# Mutations in a minibinder modelled against an Aurantiacibacter polyketide cyclase

The binder covered a largely nonpolar helical surface of the Aurantiacibacter polyketide cyclase, along with neighbouring strands and loops, with charged side chains scattered among the hydrophobic ones. All structures and outcomes here were computed by structure prediction, and real binding may differ.

Target sequence: MFGLFGKKGPAGDGPIIVSHSTLIDCHPEHLYRTVDFGDERCWKKAVGSVERTGEGTFLMRVDMAPDLQFPITVLEAVPEEAYAYECTIEPKVGRLVKSVERYDMSEHEGQTHVTLTMLAEMDPGMTARERKHESEMLMMAGSNALAKLKIHIEEGVETIRQIEAMQ

Starting binder sequence: EIKFFIYNGIVYFFLLEIFDKYKDDPELKDLIKKLKKLSKDVMDLLSRDDDDDDDREELVEAMKEYNQLMQKLLKKIKKR

Predicted starting complex, target first:
């Protein structure tokens, strides 16, 4: 099933795929609504804005980079189990053509086990060294995102604001 | 010019270009090394099977320090 997200990129031109897992002290319903761009409680609305642009499509902006736009297309939405979306950046930034981000969630002993899988389609022609560096950066970005999601749910929005309000 | 991946990893492409461009800058090299170490610490904290109050507080503090160092790095680059 997860061939798209299970493909690990050796040296070459394929997409870069990374994943991280953690436990979050919440029910899967809570996690699902937190990541759902269509929900009023979507966590991205605390650090920017999310505007619906069509069926399953949104335009996200983030406060830290007001000149950029992030078109979103939801690829899969299975309440309490899976949420996946495609994202691009306008105007284009770096080598990134688009990303796909997938949350898989299940109940585990009163908590939610979540796996965030990120896929980055990159411009062709990277050297092996460049590809390794991009993979390291995507790995760091994924862990940062998952950590913020966990903190947002477990500690609350004010703690996220304290983390992000640093000058 | 520094180019950014701004979504969940707002510093993602920024760090790549910074790491490559400034890897030999003595002032920035130390900050970059600390950021890489903190990112590994965050990954370790996320992967733990237990979730107690000490682990949660440690994760929050790591993220606070990470964002503080990132802002310091960005300020130093902006001056250049």

The 80-residue binder met the target with three helices and adjoining loops. Each mutant was compared with its parent, the best design up to that point, and mutations were carried forward only where stated.

## K3E/F13Y/Q68N

K3E/F13Y/Q68N made the modelled interaction stronger and became the parent. In binder helix 1, F13 had touched target L96. Tyrosine kept that contact, reached target M122, M137 and L138, and hydrogen-bonded to E134, as suits a ring with a polar tip. Binder positions 3 and 68 had no persistent contact before or after, so F13Y was the likeliest contributor, although it was not tested alone.

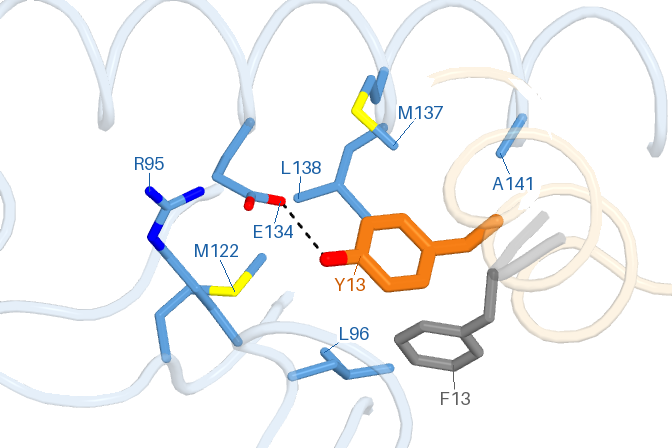
F13Y near target L96, E134, M137 and L138, with the old binder overlaid on the new pose (old side chain gray, new orange, target residues blue). The close-ups each come from a single predicted structure, whose polar contacts are dashed; the text goes by what most predictions agree on, which may be fewer bonds.

## L15Y

With L15Y, the modelled interaction became much weaker. Leucine in binder helix 1 had rested against target M64, whereas tyrosine found no stable partner, and binder Y66 lost target N144. The longer, rigid ring probably did not fit where leucine had.

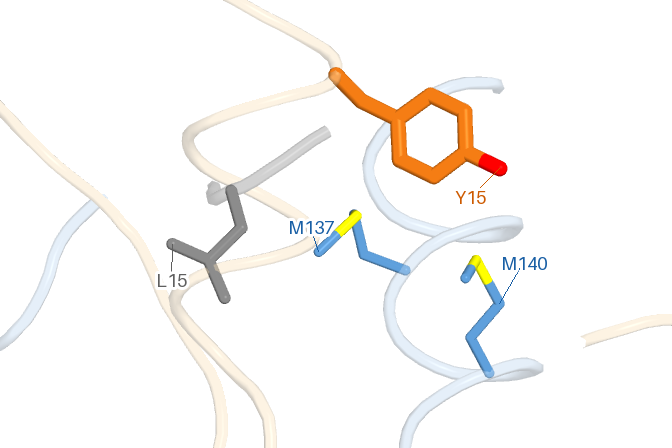
L15Y near target M137 and M140, with the old binder overlaid on the new pose.

## I6M

I6M left the modelled interaction essentially unchanged. Isoleucine in the binder's N-terminal loop had touched target W43 and V47, while methionine lay against target K148. One set of nonpolar contacts apparently substituted for another.

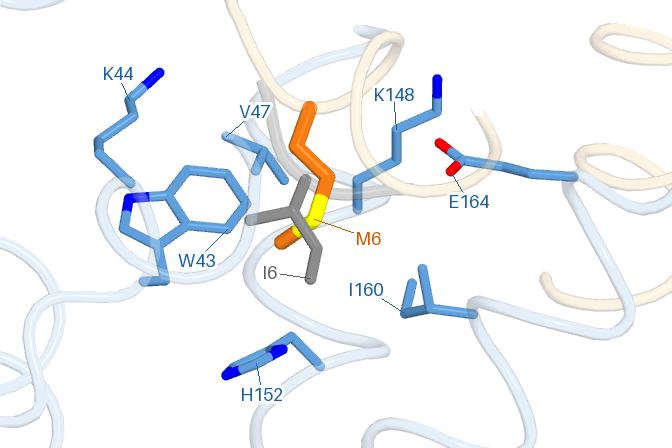
I6M with target W43, V47 and K148.

## N8D

The modelled interaction weakened with N8D. The binder's loop asparagine had contacted target K44 and E101 and hydrogen-bonded to Y85. Aspartate kept that bond and formed a salt bridge with target K44, but put a negative charge beside E101. This repulsion, perhaps with the lost salt bridge between binder D51 and target K150, may have outweighed the gain.

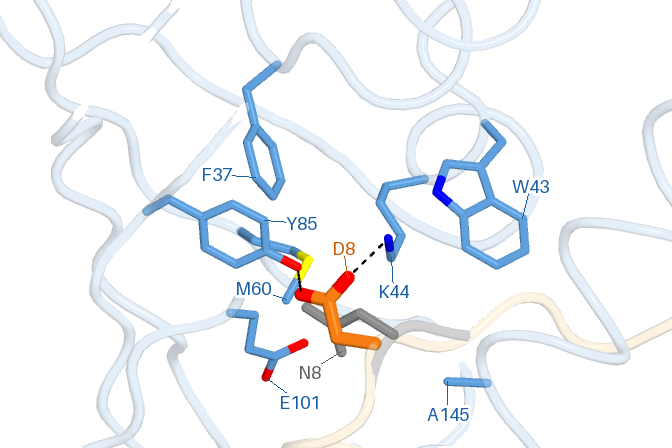
N8D with target K44, M60, Y85 and E101.

## V42D

V42D weakened the modelled interaction greatly. Valine in binder helix 2 had only grazed target S143 and A147, and aspartate made no lasting contact. The binder shifted, separating its S39 from target M140 and its M43 from target H20. Even a lightly engaged position may be too sheltered from water for an unpaired charge.

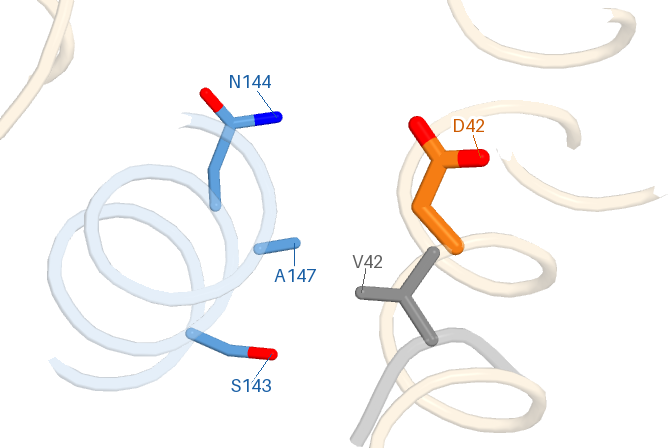
V42D beside target S143, N144 and A147.

## I6W/G9P/L59K

The I6W/G9P/L59K mutant had a weaker modelled interaction. Tryptophan spread across target residues including K44, V47, M60 and V62. Proline, which lacks an amide hydrogen, added packing at the start of binder helix 1 but lost glycine's backbone hydrogen bond to target E101. In helix 3, lysine gave up leucine's contacts with target K150 and I151, and the pose moved. The new packing evidently did not compensate, although no single mutation could be blamed.

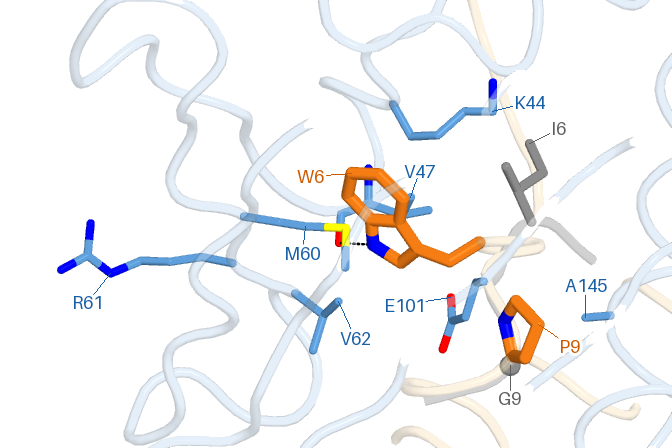
I6W and G9P with target K44, V47, M60, V62 and E101.

## I6F/L59A/N67S

A much weaker modelled interaction followed I6F/L59A/N67S. Phenylalanine stayed on target W43 and exchanged V47 for K148 and H152. In binder helix 3, alanine no longer reached target K150 or I151, and serine lost a marginal contact with K148. The binder moved, and helix 2 shed contacts too. Shortening binder L59 plausibly removed a support, but its effect was not isolated.

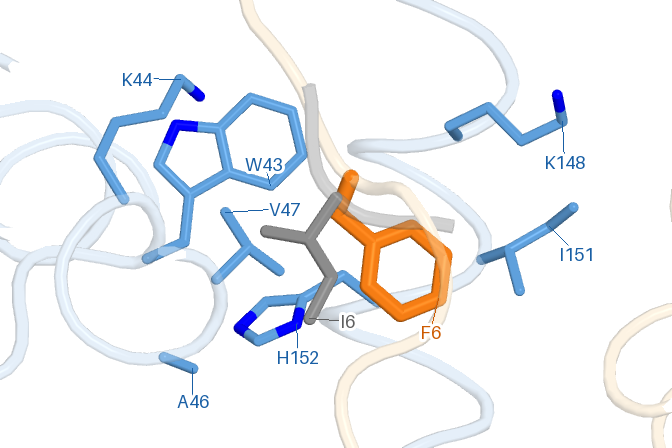
I6F among target W43, V47, K148 and H152.

## N8Q/L46Y/L74V

N8Q/L46Y/L74V made the modelled interaction far weaker. In the parent, binder N8 hydrogen-bonded to target Y85, binder L46 nestled among target T22, S143, L146 and A147, and binder L74 brushed target M64. The mutant could not be placed reliably, so its contacts offered no explanation. A polar hydroxyl at position 46 or a longer amide at position 8 might have fitted poorly.

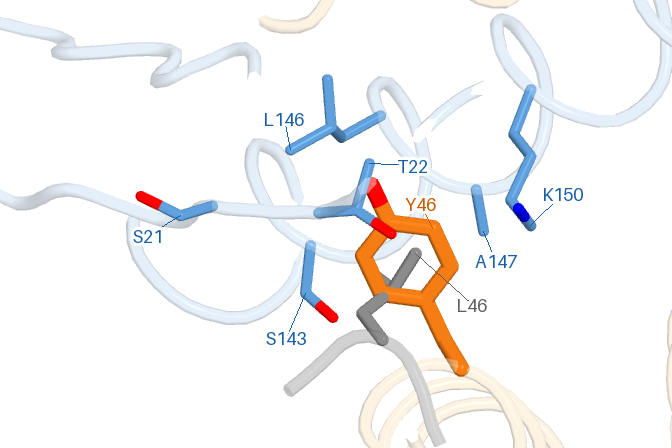
L46Y with target T22, S143, L146 and A147.

## L16M

L16M strengthened the modelled interaction and was carried forward. Leucine in binder helix 1 had contacted target M137, M140 and A141, and methionine retained only the two methionines. The gains lay in helix 2, where binder S39 formed a backbone hydrogen bond to target N144, and binder K40 and V42 met target M140 and N144, respectively. The flexible, unbranched side chain may have let both helices settle better, despite losses that included the salt bridge from binder D51 to target K150.

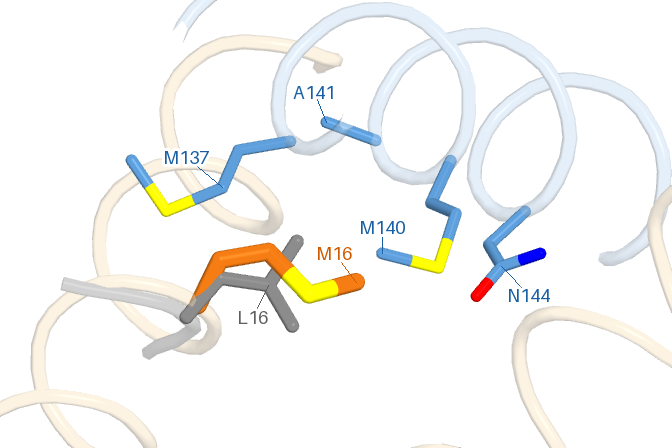
L16M beside target M137, M140, A141 and N144.

## Y7W/Y13L/L74W

The modelled interaction was weaker for Y7W/Y13L/L74W. Binder Y7 had lain against target W43 and hydrogen-bonded to H152, whereas tryptophan only skimmed target K148 and E164. Leucine at binder position 13 kept target L96 and L138 but lost M137 and the bond to E134, and binder W74 lacked leucine's contact with target M64. The pose also changed. Removing both tyrosine hydroxyls was a plausible cause, though the mutations were not separated.

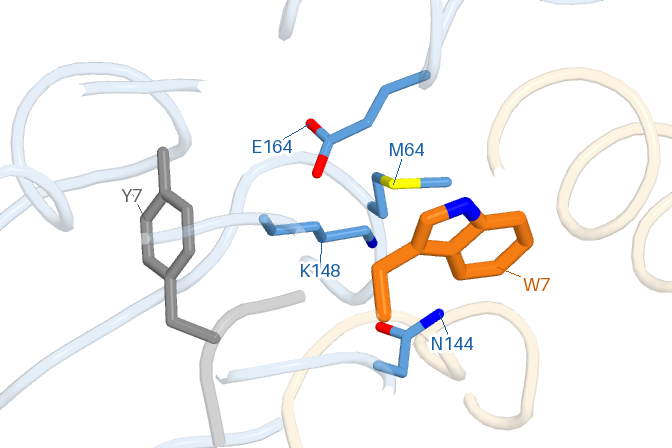
Y7W near target K148 and E164, with the old binder overlaid on the new pose.

## R56K

R56K gave a weaker modelled interaction. Both side chains formed a salt bridge from binder helix 3 to target E154, but lysine also brought its charge close to target K150. Binder K40 lost target M140, while binder D51 regained its salt bridge. Arginine's longer reach and more diffuse charge may have better suited this patch of mixed charges.

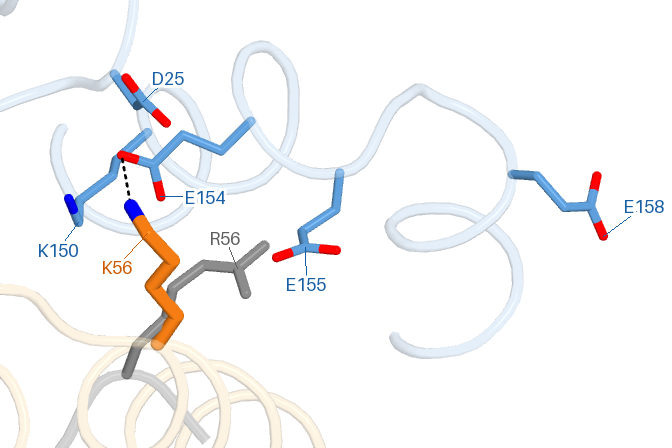
R56K with target D25, K150 and E154.

## D20L/K40F/M63E

With D20L/K40F/M63E, the modelled interaction weakened sharply. Binder D20 had hydrogen-bonded to target H133, binder K40 had touched target M140, and binder M63 had lain against target K148 and I151. No dependable pose emerged. Losing a hydrogen bond or placing a charge against isoleucine could have contributed, but all three helices had changed at once.

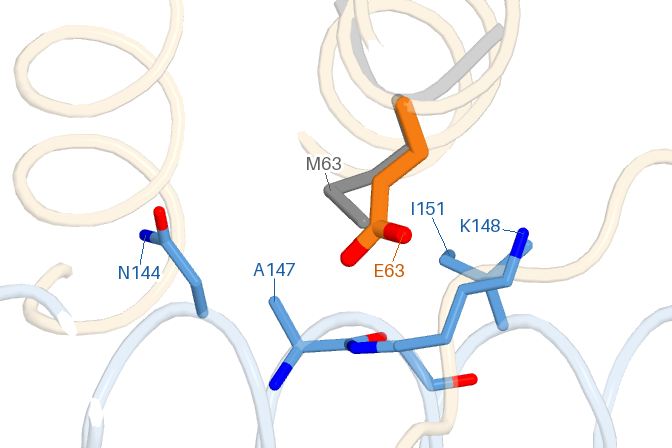
M63E near target K148 and I151, with the mutant overlaid on the parent's pose.

## F14A/E17Q/D50Y

F14A/E17Q/D50Y made little difference to the modelled interaction. In binder helix 1, alanine surrendered the ring's contacts with target M64, A65, L68 and V93 and touched F70 instead. Glutamine replaced an encounter between like charges with a hydrogen bond to target E134, and the new loop tyrosine met target K150. These gains may have balanced the lost aromatic packing.

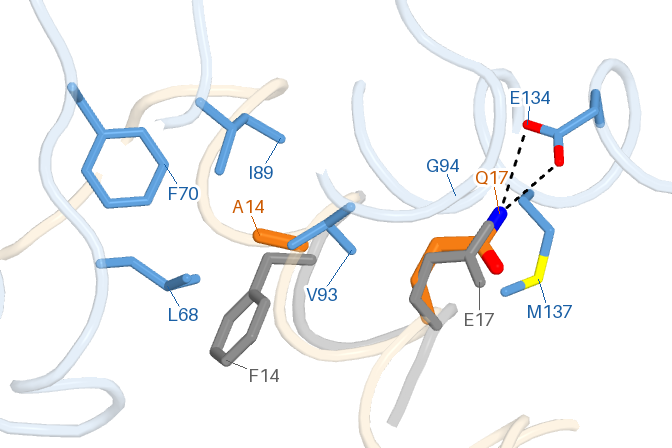
E17Q and F14A with target L68, F70, V93 and E134.

## M43Q

M43Q weakened the modelled interaction. Methionine in binder helix 2 had spanned target H20, M139, M140 and S143, of which glutamine retained only S143. As the two side chains are similar in length, the polar amide was probably a poor match for this methionine-rich patch.

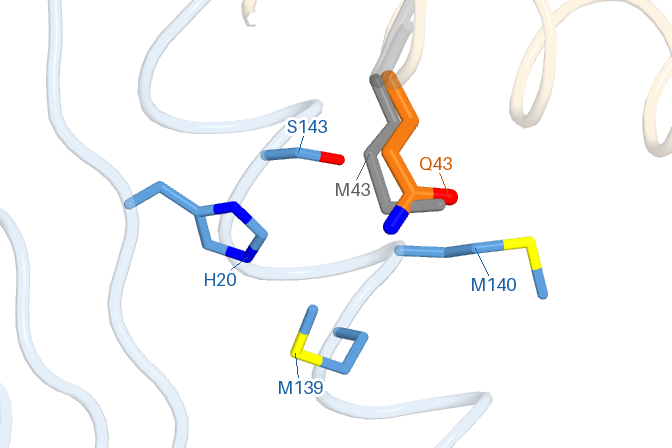
M43Q with target H20, M139, M140 and S143.

## Y7E

The modelled interaction became far weaker with Y7E. The binder loop lost tyrosine's packing against target W43 and H152 and its hydrogen bond to the histidine. Glutamate instead touched target M64 and paired with K148. That salt bridge apparently could not replace a ring seated against two aromatic side chains.

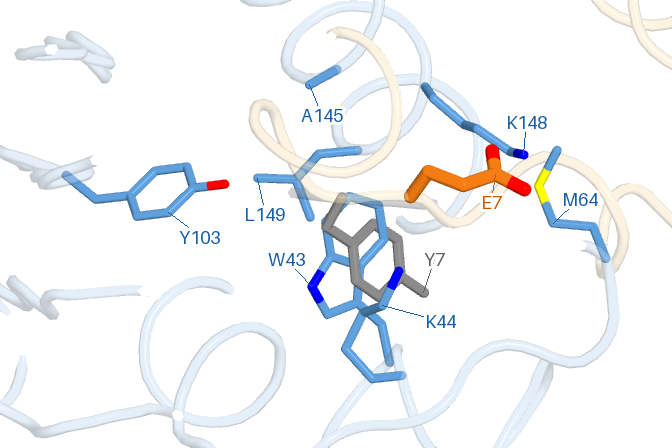
Y7E among target W43, M64 and K148.

## F4L/F5W/L46F

After F4L/F5W/L46F, the modelled interaction stayed about the same. In the binder loop, position 4 kept target M64, position 5 moved from target K148 to I160, and both gained backbone hydrogen bonds to target E164. Phenylalanine in helix 2 retained target T22, L146 and A147 but not S143. Preserving hydrophobic character seemed sufficient, although opposing effects could have cancelled.

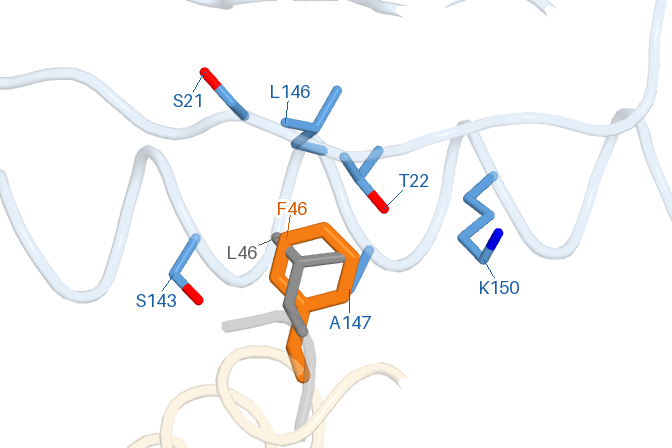
L46F beside target T22, S143, L146 and A147.

## I10K

I10K left the modelled interaction much weaker. Isoleucine in binder helix 1 had sat among target F70, C87, T88, I89 and L96, with a backbone hydrogen bond to E101. The mutant's placement was uncertain. Burying a charge in this mostly nonpolar pocket was probably too costly, even with target E101 nearby.

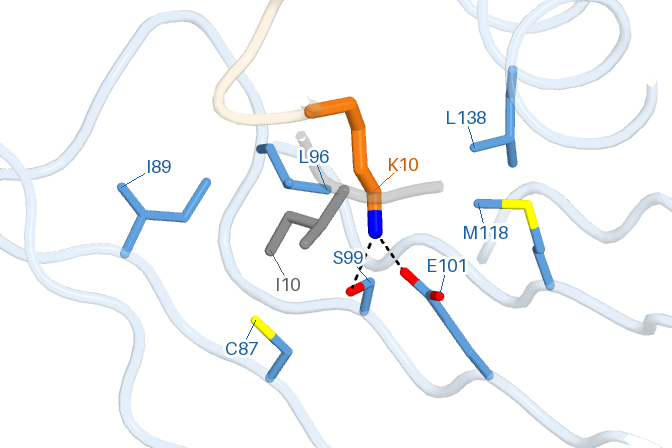
I10K with target C87, I89, L96 and E101.

## L15Q/M43I/L59K

L15Q/M43I/L59K greatly weakened the modelled interaction. In the parent, binder L15 met target M64, binder M43 covered the patch around target M139 and M140, and binder L59 met target K150 and I151. The prediction gave no trustworthy arrangement for the mutant. Two polar substitutions and a shorter, branched side chain may together have loosened all three helices.

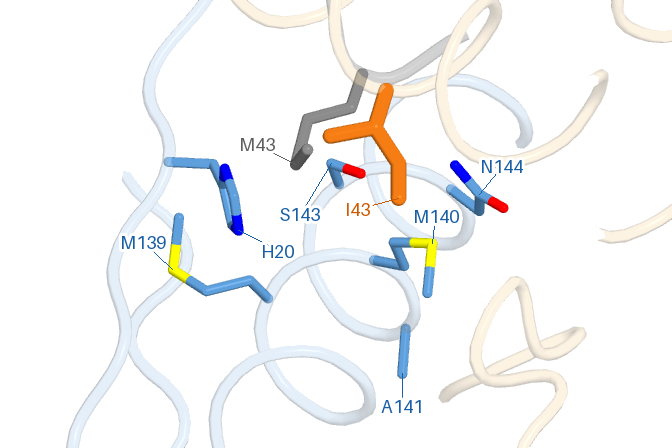
M43I near target H20, M139 and M140, with the mutant overlaid on the parent's pose.

## The final design: K3E/F13Y/L16M/Q68N

The best design was the L16M mutant, which also carried K3E/F13Y/Q68N. Its modelled interaction was much stronger than that of the starting binder, and its interface was predicted with confidence.

Final binder sequence: EIEFFIYNGIVYYFLMEIFDKYKDDPELKDLIKKLKKLSKDVMDLLSRDDDDDDDREELVEAMKEYNNLMQKLLKKIKKR

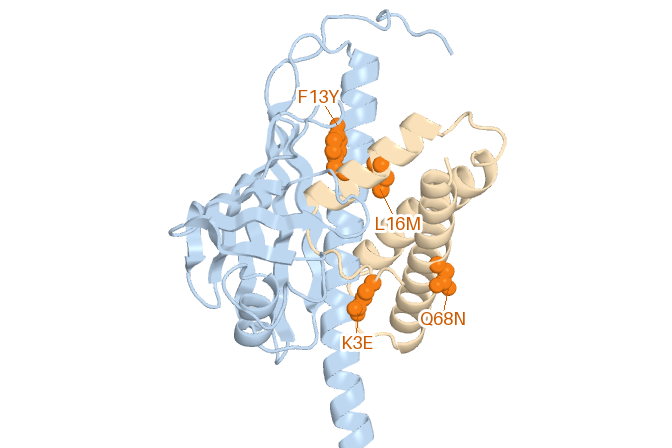
The final complex, with the target pale blue, the binder pale orange and the side chains changed by K3E/F13Y/L16M/Q68N as orange spheres.

## What the predictions favored

The predictions favored a hydrophobic binder face with well-placed hydrogen bonds. On helix 1, this meant nonpolar I10 in the pocket around target F70 and L96, leucine at position 15 against target M64, and flexible methionine at 16 against target M137 and M140. Tyrosine at 13, bonding to target E134, appeared useful but was only changed alongside other positions. In the preceding loop, binder Y7 suited target W43 and H152, and neutral N8 suited target Y85 and the nearby E101.

On binder helix 2, the predictions favored methionine at 43, an uncharged residue at 42 and probably a nonpolar one at 46. On helix 3, arginine at 56 was preferred to lysine opposite target E154, while support for hydrophobic residues at 59 and 63 came only from combined mutations.

The changes to avoid were new charges at binder positions 7, 8, 10 and 42, tyrosine at 15 and a polar amide at 43. An added salt bridge or a larger side chain did not ensure a stronger modelled interaction when it came at the cost of existing packing or hydrogen bonds.